# Substitutions in an antibody Fv against FabZ

The target is 3-hydroxyacyl-[acyl-carrier-protein] dehydratase FabZ from Wolbachia pipientis wMel.

Target sequence: MQFNISDIIKTLPHSYPFLLVDRVIECDPGKSIKAIKNVTFNEPFFIGHFPGHPIMPGVLIIESLAQASAICVLGKETIENKVVYLRSIENAKFRKLVTPGDTLILQANIQSVCLGVYKFRCIASVSEEKVAEATISAVLQNK

Starting Fv, numbered sequentially along each chain: VH: QITLKESGPTLVKPTQTLTLTCTFSGFSLSTSSFNVSWIRQPPGKALEWLASILAPGINYYNPSLKSRLTVTKDTSKNQVVLTMTNMDPVDTATYYCAREWVTDIDYWGQGTLVTVSS VL: DIQMTQSPSSLSTSVGDRVTITCRASQDIDDELAWYQQKPGKAPKLLIYDADTLESGVASRFSGSGSGTDFTFTISSLQPEDVATYFCQQDLKRPYTFGQGTKLEIK

This is the structural model for those sequences.
């Protein structure tokens, strides 16, 4: 299952400049996802992070992984009256800096599902090298 | 439920070619996100990673064994096949297939012991 | 290839004792190290990844520490079900390589 940007916009409530997933290459709903975020020089967060020295904030790499995980939970089907909230971020590690021109590969793999709580092991990579990872728990709830 | 099962001969003579098959249940091998890996363990010795495959033409081999190894994927049968040429008694080991996500193995087969002797 | 050297090769101790196993990498692997438990006739079971992170569902008596080249695995209070062989593994880069194992027994 693949998502273009139009599919992603219909799936997530996020919008520019806080929508941080450009494309889904592969998704097995509720199980695993592989997605892309292109990191370009025009990103708004480079204004402040850091002036003259553009580095993608590590917390926004984690946000990208959380958004990919949310797409994985929701799938392409409209889940009316459902929303996905971030519950926890555990064991976050930042291994390499991410700079303009990088393409993030965002991968999440299900670890457990219990009572609407989805726990994913998440890894972000650039050029097949890990740049960040975390365990992310998300909650699927009624609105 | 995801399961992996190794199948093939349990006894091979020196110089013969070993062919092992890994059959997946509960998971489709038509994927760009997961490698299938082959790992062996000689009796009483450390595990040794042999090969991984994501898709046809996207294969990785242990350099020490590369000339002897071929791994292929048949998505229609949900199977991955390992071929190892010129078997020797030192290749006696339990052979595992496994699913690899990024760098991590999240599912193992039960393993199959292959004995190489005359 | 990155060589993994594990110590001791075997260890015999009593239920309730603290167990410590060490692993050394031939080059800096940051924290890209995993610890596995393997019981006879079974596939390895992942206990710890990234040197210090407990796999989901693994008992809290297991722990890991270290970075760079020197790593330690600890069982805080040995239980009878912990009798097994324990391996470290680097997953920084292919070929992934494993320690030779530590066979843990109860006196």
């Amino acid at each position: 299952m693949q998502f273009n940007i139009s599919d992603i916009i219909k799936t997530l409530p996020h919008s520019y400049p806080f929508l941080l997933v450009d494309r889904v290459i592969e998704c097995d709903p509720g199980k695993s996802i592989k997605a892309i975020k292109n990191v370009t020089f025009n990103e708004p967060f480079f204004i402040g992070h850091f002036p003259g020295h553009p580095i993608m904030p590590g917390v926004l790499i984690i946000e990208s992984l959380a958004q990919a995980s949310a797409i994985c939970v929701l799938g392409k089907e409209t889940i009316e009256n459902k929303v996905v909230y971030l519950r926890s971020i555990e064991n976050a590690k930042f291994r390499k800096l991410v700079t303009p021109g990088d393409t993030l590969i965002l991968q999440a793999n299900i670890q457990s599902v219990c009572l609407g709580v989805y726990k994913f092991r998440c890894i972000a990579s650039v050029s097949e090298e890990k740049v960040a990872e975390a365990t992310i728990s998300a909650v699927l709830q009624n609105k | 439920q995801i399961t992996l099962k190794e199948s093939g001969p349990t006894l091979v003579k020196p110089t013969q070619t070993l062919t092992l098959t890994c059959t997946f249940s509960g998971f489709s091998l038509s994927t760009s996100s997961f490698n299938v890996s082959w790992i062996r363990q000689p009796p009483g010795k450390a595990l040794e990673w042999l090969a991984s495959i994501l898709a046809p033409g996207i294969n990785y081999y242990n350099p020490s064994l590369k000339s002897r190894l071929t791994v292929t994927k048949d998505t229609s049968k949900n199977q991955v096949v390992l071929t190892m040429t010129n078997m020797d008694p030192v290749d006696t080991a339990t052979y595992y297939c496994a699913r690899e996500w990024v760098t991590d193995i999240d599912y193992w087969g039960q393993g199959t012991l292959v004995t190489v002797s005359s | 290839d990155i060589q993994m050297t594990q110590s001791p090769s075997s260890l015999s101790t009593s239920v309730g004792d603290r167990v410590t196993i060490t692993c050394r990498a031939s080059q800096d692997i940051d924290d890209e190290l995993a610890w596995y438990q393997q019981k006879p006739g079974k596939a390895p079971k992942l206990l710890i990844y990234d040197a210090d992170t407990l796999e989901s569902g693994v008992a809290s008596r297991f722990s890991g520490s270290g970075s760079g080249t020197d790593f330690t695995f600890t069982i805080s209070s040995l239980q009878p079900e912990d009798v097994a062989t324990y391996f470290c593994q680097q997953d920084l880069k292919r070929p992934y390589t494993f320690g030779q194992g530590t066979k843990l027994e109860i006196k």

All structures and changes in binding described here are computed, not measured.

## Candidate 1: heavy p.Thr31Asn + p.Asp104Gln + light p.Tyr49Trp

Upon these substitutions, the complex is predicted to form about as readily, so the starting design remains the running best. Heavy Asn31 rests against target Glu26 without threonine's hydrogen bond. Heavy Gln104 trades a salt bridge with target Arg121 for a hydrogen bond, while light Trp49 keeps the packing on that arginine. A charged partner for it may be dispensable.

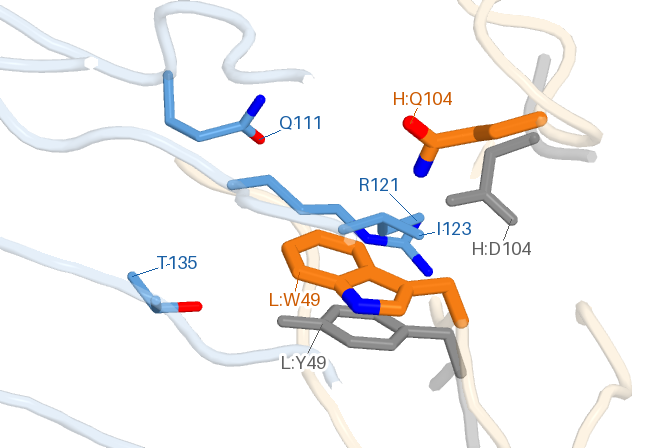
Light p.Tyr49Trp + heavy p.Asp104Gln near target Gln111 and Arg121, with old side chains gray, new ones orange and target residues blue. Here and below, any dashes link polar atoms that lie close in one sampled model; the description keeps to bonds found in a majority of the models.

## Candidate 2: heavy p.Ser30Tyr + p.Ser32His + p.Arg99Ala

Introducing this trio greatly decreases predicted affinity, leaving no reliable pose. Heavy Ser30 and Arg99 only graze the target in the running best, whereas heavy Ser32 makes backbone hydrogen bonds with target Glu26 and Lys34. Bulky rings may crowd this part of CDR-H1, though no substitution is isolated.

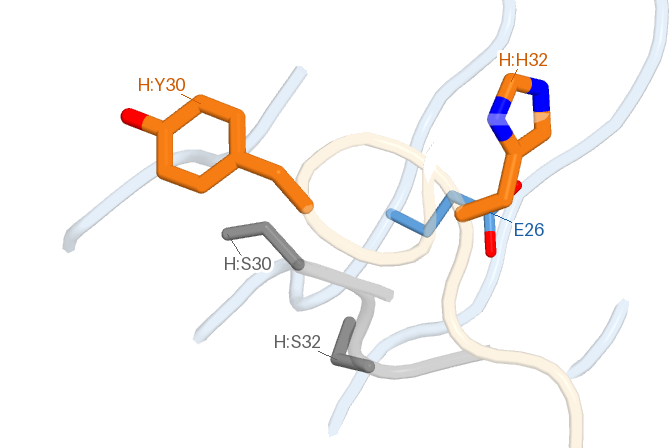
Heavy p.Ser30Tyr + p.Ser32His near target Glu26, with the old binder laid onto the new pose.

## Candidate 3: heavy p.Phe34Leu + light p.Thr53Asn

Relative to the running best, modelled binding deteriorates sharply with this pair. Light Asn53 hydrogen-bonds to target Asn91, where threonine packs, but heavy Leu34 loses the ring's contact with target Ser32 and Asn109. Neighbouring CDR-H1 hydrogen bonds also disappear, suggesting that an aromatic side chain helps seat the loop.

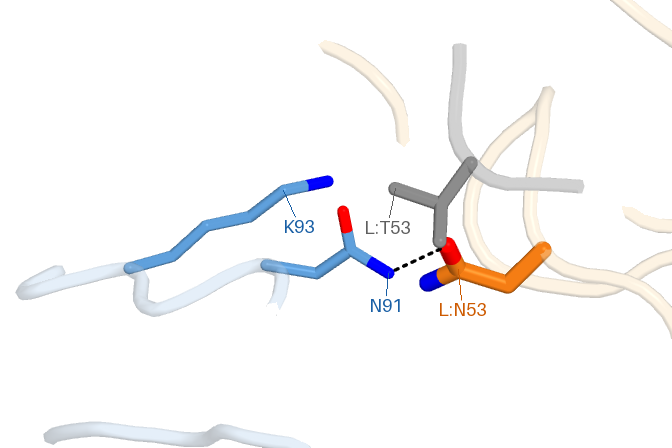
Light p.Thr53Asn beside target Asn91 and Lys93.

## Candidate 4: heavy p.Trp101Leu + light p.Glu32Ser + p.Ser56Glu

Within the binder, these changes decrease predicted affinity. Heavy Trp101 in CDR-H3 spans target strand residues Gln107 to Asn109 and Arg121 to Ile123. Leucine reaches only Asn109, so it is probably too small for this surface, and the pose shifts. Light Ser32 replaces salt bridges to target Arg95 and Lys130 with hydrogen bonds, and light Glu56 finds no lasting partner.

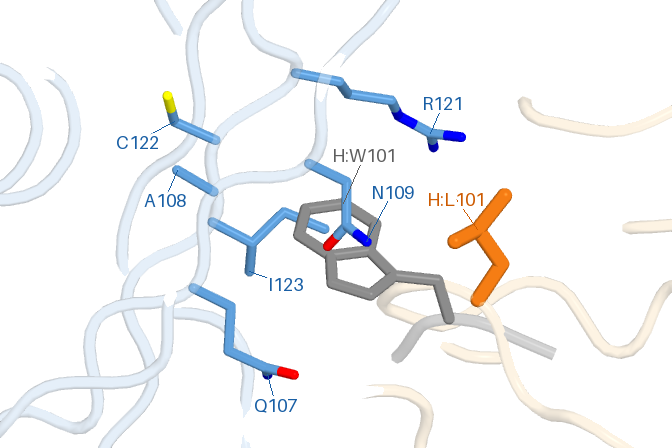
Heavy p.Trp101Leu against target Asn109, Arg121 and Ile123.

## Candidate 5: light p.Asp31Glu + p.Tyr49Arg + p.Glu55Tyr

If these substitutions go ahead, the running best is expected to remain the better binder by far. Light Glu31 preserves the salt bridges to target Lys93 and Arg95, and light Tyr55 makes no stable contact. Light Arg49, in the framework, puts a positive charge beside target Arg121. Repulsion could explain the shifted pose and lost CDR-H1 hydrogen bonds.

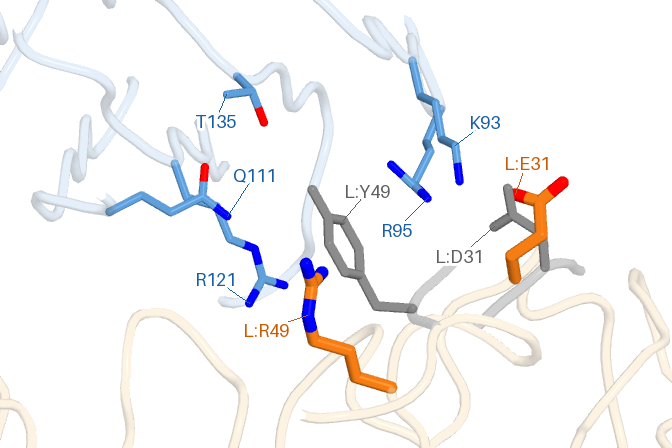
Light p.Asp31Glu + p.Tyr49Arg near target Lys93, Arg95 and Arg121.

## Candidate 6: heavy p.Thr31Lys + p.Ser32Asn

Upon this double substitution, the modelled complex forms much less readily. Both original residues hydrogen-bond with target Glu26. Lysine might seem a good match for that acid, but no dependable pose emerges, so fit may matter more here than charge.

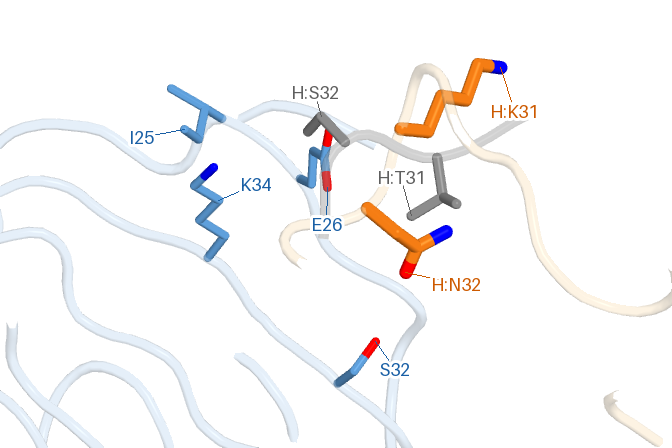
Heavy p.Thr31Lys + p.Ser32Asn near target Glu26 and Lys34.

## Candidate 7: heavy p.Asp104Gln + p.Asp106Thr + light p.Glu32Tyr

Introducing these changes sharply lowers computed affinity and leaves the pose uncertain. They remove the acids through which heavy Asp104 meets target Arg121, heavy Asp106 meets target Asn109, and light Glu32 meets target Arg95 and Lys130. Losing them together may cost too much attraction to this basic surface.

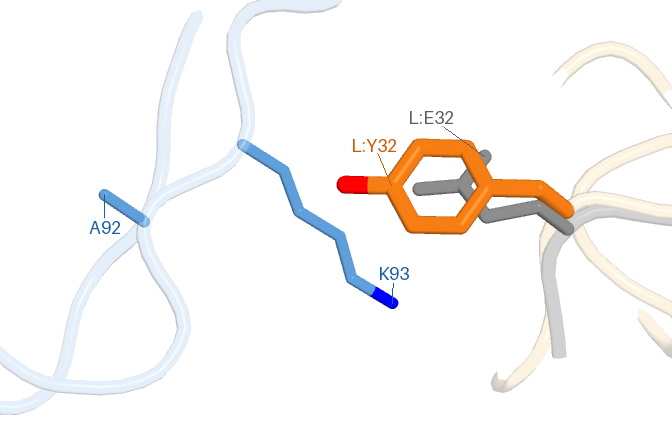
Light p.Glu32Tyr near target Ala92 and Lys93, with the old binder overlaid on the new pose.

## Candidate 8: heavy p.Ser32Ala + light p.Asp50Gln

For this pair, predicted binding falls far below the running best, with no trustworthy pose. Light Asp50 lies near the like-charged target Glu133, but also contacts target Lys93 and forms a salt bridge with Arg95. That bridge may outweigh the repulsion, although losing the heavy Ser32 hydroxyl could also matter.

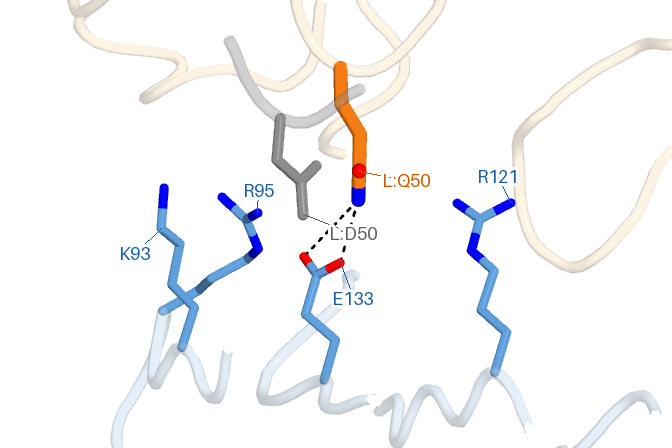
Light p.Asp50Gln among target Lys93, Arg95 and Glu133.

## Candidate 9: heavy p.Ser33Tyr + p.Trp101Tyr

Within the binder, the paired tyrosines greatly decrease predicted affinity, and their placement is unresolved. Heavy Tyr33 replaces a small hydrogen-bond partner of target Glu26 with a bulky ring, while heavy Tyr101 brings a hydroxyl to the main packing position. Either could disturb the fit.

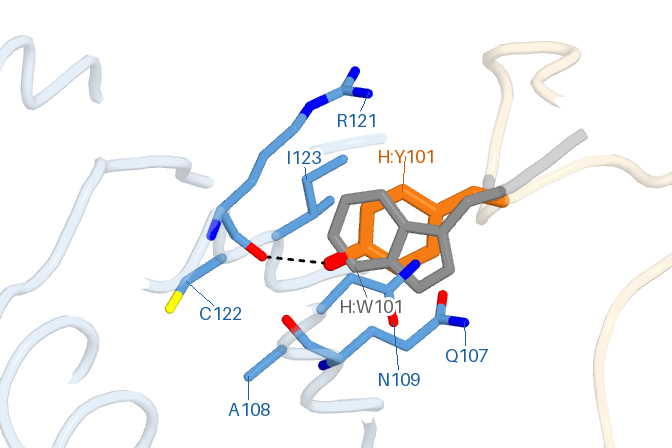
Heavy p.Trp101Tyr against target Gln107, Asn109 and Ile123.

## Candidate 10: heavy p.Trp101Val + p.Thr103Glu + light p.Asp50Trp

If this set goes ahead, the running best is predicted to bind far better. Heavy Glu103 could in principle pair with target Lys130, threonine's partner, but no credible pose supports this. Losing both the heavy Trp101 ring and the light Asp50 bridge to target Arg95 plausibly dominates.

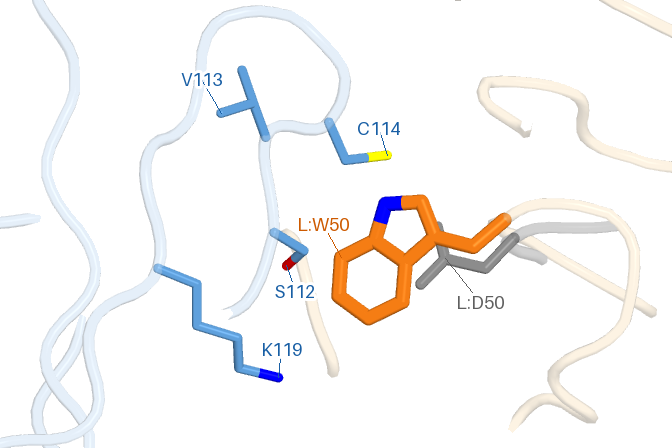
Light p.Asp50Trp near target Val113 and Lys119, with the old binder superposed on the new pose.

## Candidate 11: heavy p.Trp101Tyr + light p.Glu32Phe + p.Thr53Asn

Upon these substitutions, the complex is predicted to form far less readily, without a settled pose. Light Phe32 cannot keep glutamate's salt bridges, and light Asn53 alters the residue facing target Asn91. Heavy Tyr101 and light Asn53 each recur from earlier setbacks, so the cause remains ambiguous.

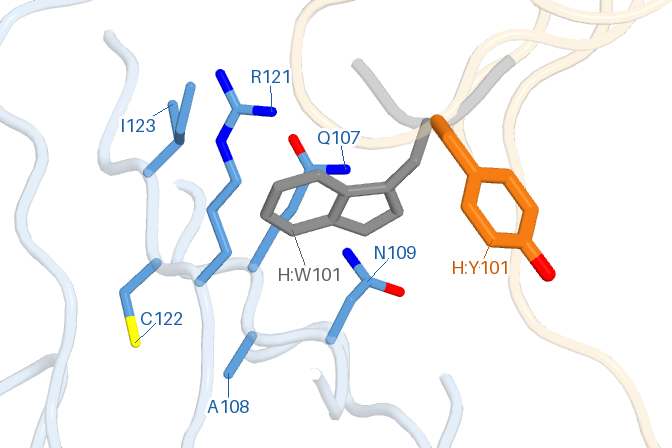
Heavy p.Trp101Tyr beside target Ala108, Arg121 and Ile123.

## Candidate 12: heavy p.Thr31Lys + p.Asn59Lys + p.Trp101Asp

Introducing this combination severely reduces modelled affinity, and no pose is convincing. Heavy Asn59 has no regular contact to lose, while heavy Lys31 again replaces a partner of target Glu26. Heavy Asp101 probably cannot make up for a broad ring, even with target Arg121 nearby.

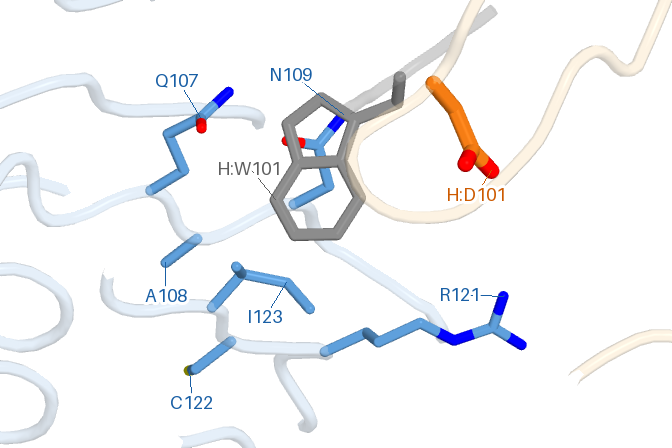
Heavy p.Trp101Asp near target Asn109, Arg121 and Ile123.

## Candidate 13: heavy p.Phe34Tyr + p.Pro56Ser + light p.Leu92Tyr

Relative to the running best, predicted binding persists about unchanged, and these substitutions are not kept. Heavy Tyr34 only brushes target Ser32 and Asn109, heavy Ser56 grazes target Glu128, and light Tyr92 makes no lasting contact. Changes elsewhere may cancel: heavy Ser33 gains a backbone hydrogen bond with target Gln107, while heavy Asp106 loses its bond to target Asn109.

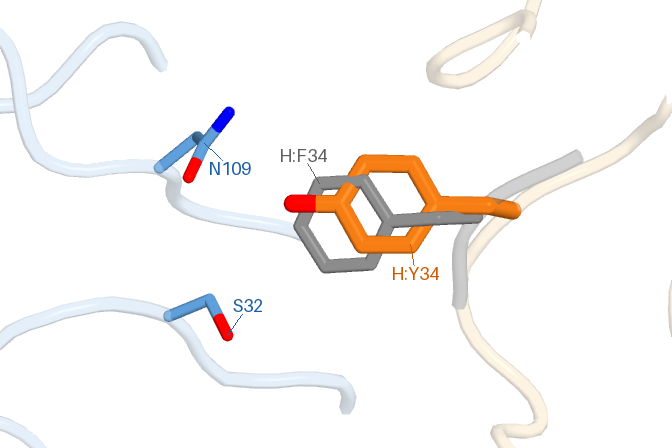
Heavy p.Phe34Tyr beside target Ser32 and Asn109.

## Candidate 14: heavy p.Asp104Gln + light p.Asp31Gln + p.Tyr49Asp

Within the binder, these changes strongly decrease computed affinity, leaving the pose in doubt. Both glutamines remove salt-bridging charges, facing target Arg121 on the heavy side and Lys93 and Arg95 on the light. Light Asp49 apparently cannot compensate, and it sacrifices a ring that lies against target Arg121.

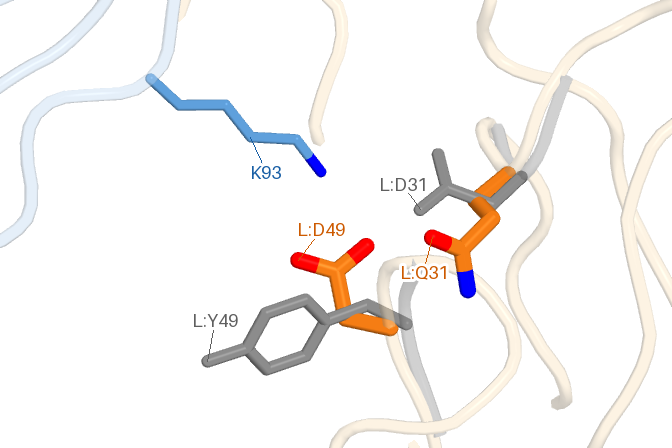
Light p.Asp31Gln + p.Tyr49Asp near target Lys93, with the old binder laid onto the new pose.

## Candidate 15: light p.Glu32Tyr

If light p.Glu32Tyr goes ahead, the running best is expected to be slightly outperformed, so this candidate takes its place. Salt bridges to target Arg95 and Lys130 give way to packing on the same residues, whose long side chains can suit an aromatic ring. Candidate 7's setback therefore likely involves its heavy substitutions, alone or combined with this one.

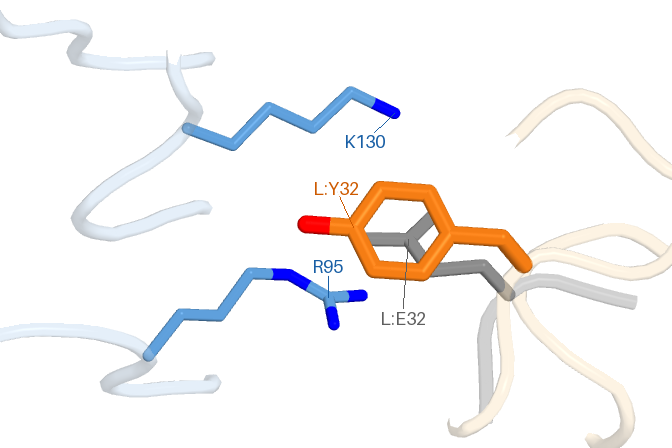
Light p.Glu32Tyr against target Arg95 and Lys130.

## Candidate 16: heavy p.Ser33Ile + p.Trp101Phe + p.Asp104Thr

Upon these substitutions, the modelled complex forms more readily, and all are carried forward. Heavy Ile33 exchanges hydrogen bonds to target Glu26 for packing across target Glu26, Ser32, Ile33 and Lys34. Heavy Phe101 retains tryptophan's contacts except target Cys122, and heavy Thr104 replaces the salt bridge to target Arg121 with a hydrogen bond and packing. Broader packing may outweigh the lost polar contacts, including heavy Thr31's hydrogen bond, but no single substitution can be credited.

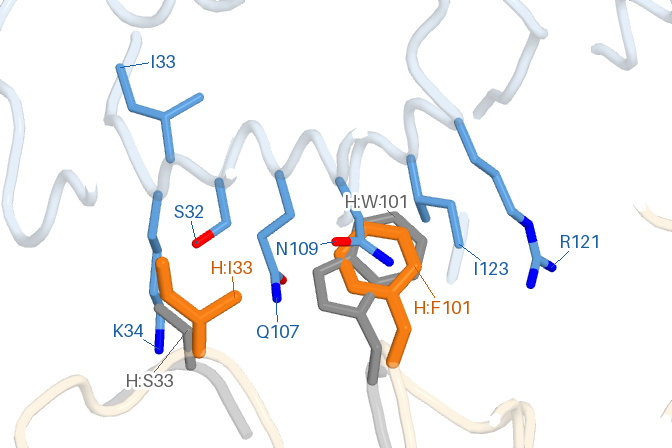
Heavy p.Ser33Ile + p.Trp101Phe against target Ile33, Lys34, Asn109 and Ile123.

## Candidate 17: heavy p.Phe34Tyr + p.Pro56Ser + p.Thr103Asp

Introducing this trio slightly increases predicted affinity, making it the running best. Heavy Tyr34 keeps the ring's packing and adds a hydrogen bond to target Asn109, absent in candidate 13. Heavy Asp103 and light Asp50 both gain salt bridges with target Lys130, while heavy Ser32 loses its backbone bond with target Lys34. Heavy Ser56 has no stable contact, so the new polar pairings are the likelier contributors.

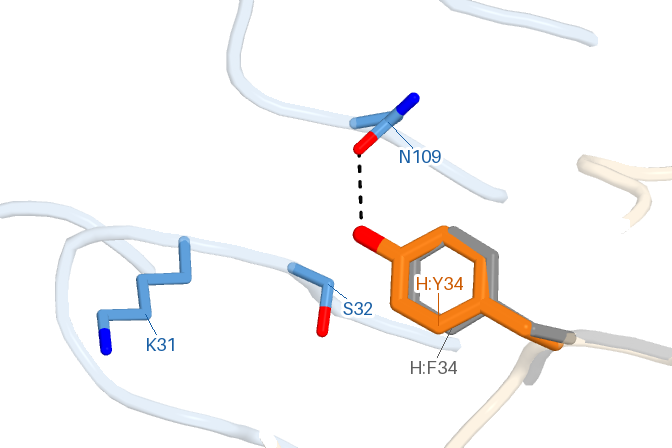
Heavy p.Phe34Tyr near target Lys31, Ser32 and Asn109.

## Candidate 18: heavy p.Ser56Pro + p.Phe101Tyr + light p.Thr53Asn

Relative to the running best, computed binding deteriorates steeply with this set, and no reliable pose remains. Heavy Pro56 merely restores the starting residue. The heavy Tyr101 hydroxyl may be hard to accommodate against the target strands, but light Asn53 again confounds that reading.

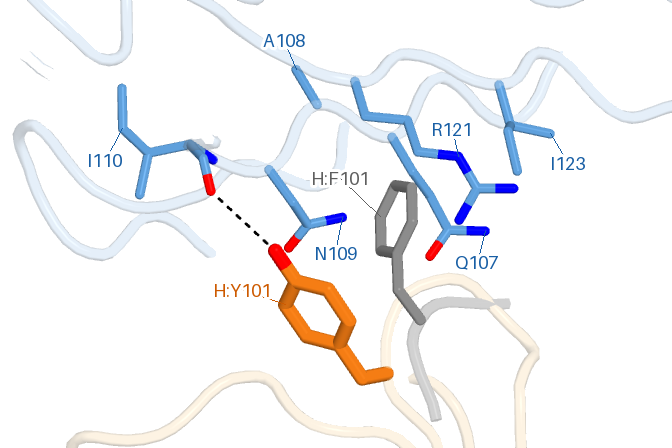
Heavy p.Phe101Tyr against target Asn109, Ile110 and Ile123.

## Candidate 19: heavy p.Tyr60Lys + p.Glu100Gln

Within the binder, this pair slightly increases predicted affinity and is kept. Heavy Lys60 gives up tyrosine's marginal contact with target Glu128, and heavy position 100 has no consistent partner before or after. Light Asp50 loses its bridge to target Lys130. The contacts do not explain the gain.

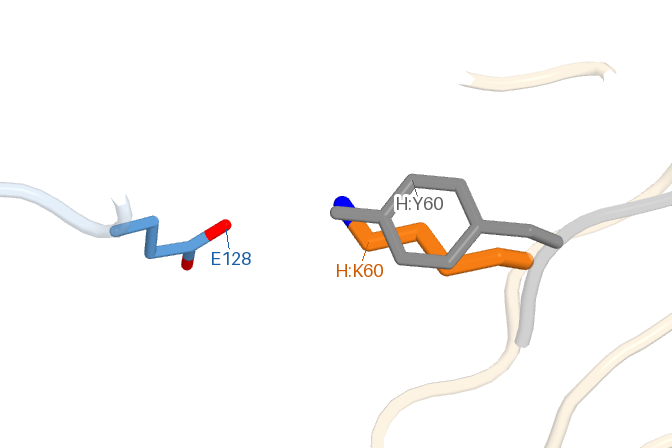
Heavy p.Tyr60Lys with target Glu128.

## The resulting design

Candidate 19 is the overall best, predicted to bind far better than the start, with a confidently modelled interface. It carries heavy p.Ser33Ile + p.Phe34Tyr + p.Pro56Ser + p.Tyr60Lys + p.Glu100Gln + p.Trp101Phe + p.Thr103Asp + p.Asp104Thr + light p.Glu32Tyr.

Final sequence: VH: QITLKESGPTLVKPTQTLTLTCTFSGFSLSTSIYNVSWIRQPPGKALEWLASILASGINKYNPSLKSRLTVTKDTSKNQVVLTMTNMDPVDTATYYCARQFVDTIDYWGQGTLVTVSS VL: DIQMTQSPSSLSTSVGDRVTITCRASQDIDDYLAWYQQKPGKAPKLLIYDADTLESGVASRFSGSGSGTDFTFTISSLQPEDVATYFCQQDLKRPYTFGQGTKLEIK

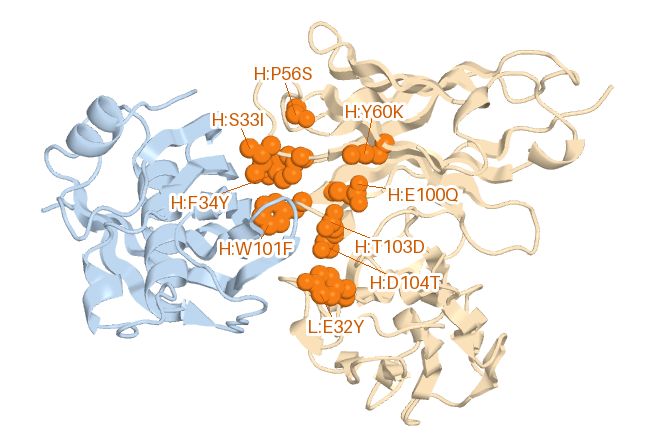
The whole final complex, with the target pale blue, the binder pale orange and side chains that differ from the start as orange spheres.

## What this target wants from a binder

On the target strands, the predictions favor broad packing. Heavy position 101 suits phenylalanine or tryptophan over target Asn109, Arg121 and Ile123. In CDR-H1, isoleucine at heavy 33 and an aromatic ring at heavy 34 cover the area around target Ser32. Heavy Tyr34 and Asp106 hydrogen-bond to target Asn109, while heavy Thr104 and a ring at light 49 flank target Arg121.

At the target's basic loop, Lys93 and Arg95, the predictions favor keeping the acids at light 30, 31, 50 and 52, with a slight preference for tyrosine at light 32.

They disfavor small residues or tyrosine at heavy 101, leucine at heavy 34, lysine at heavy 31, replacement of heavy Ser32 or light Asp50, charge at light 49, and asparagine at light 53. Each of these appears only alongside other substitutions, so the individual warnings remain inferences.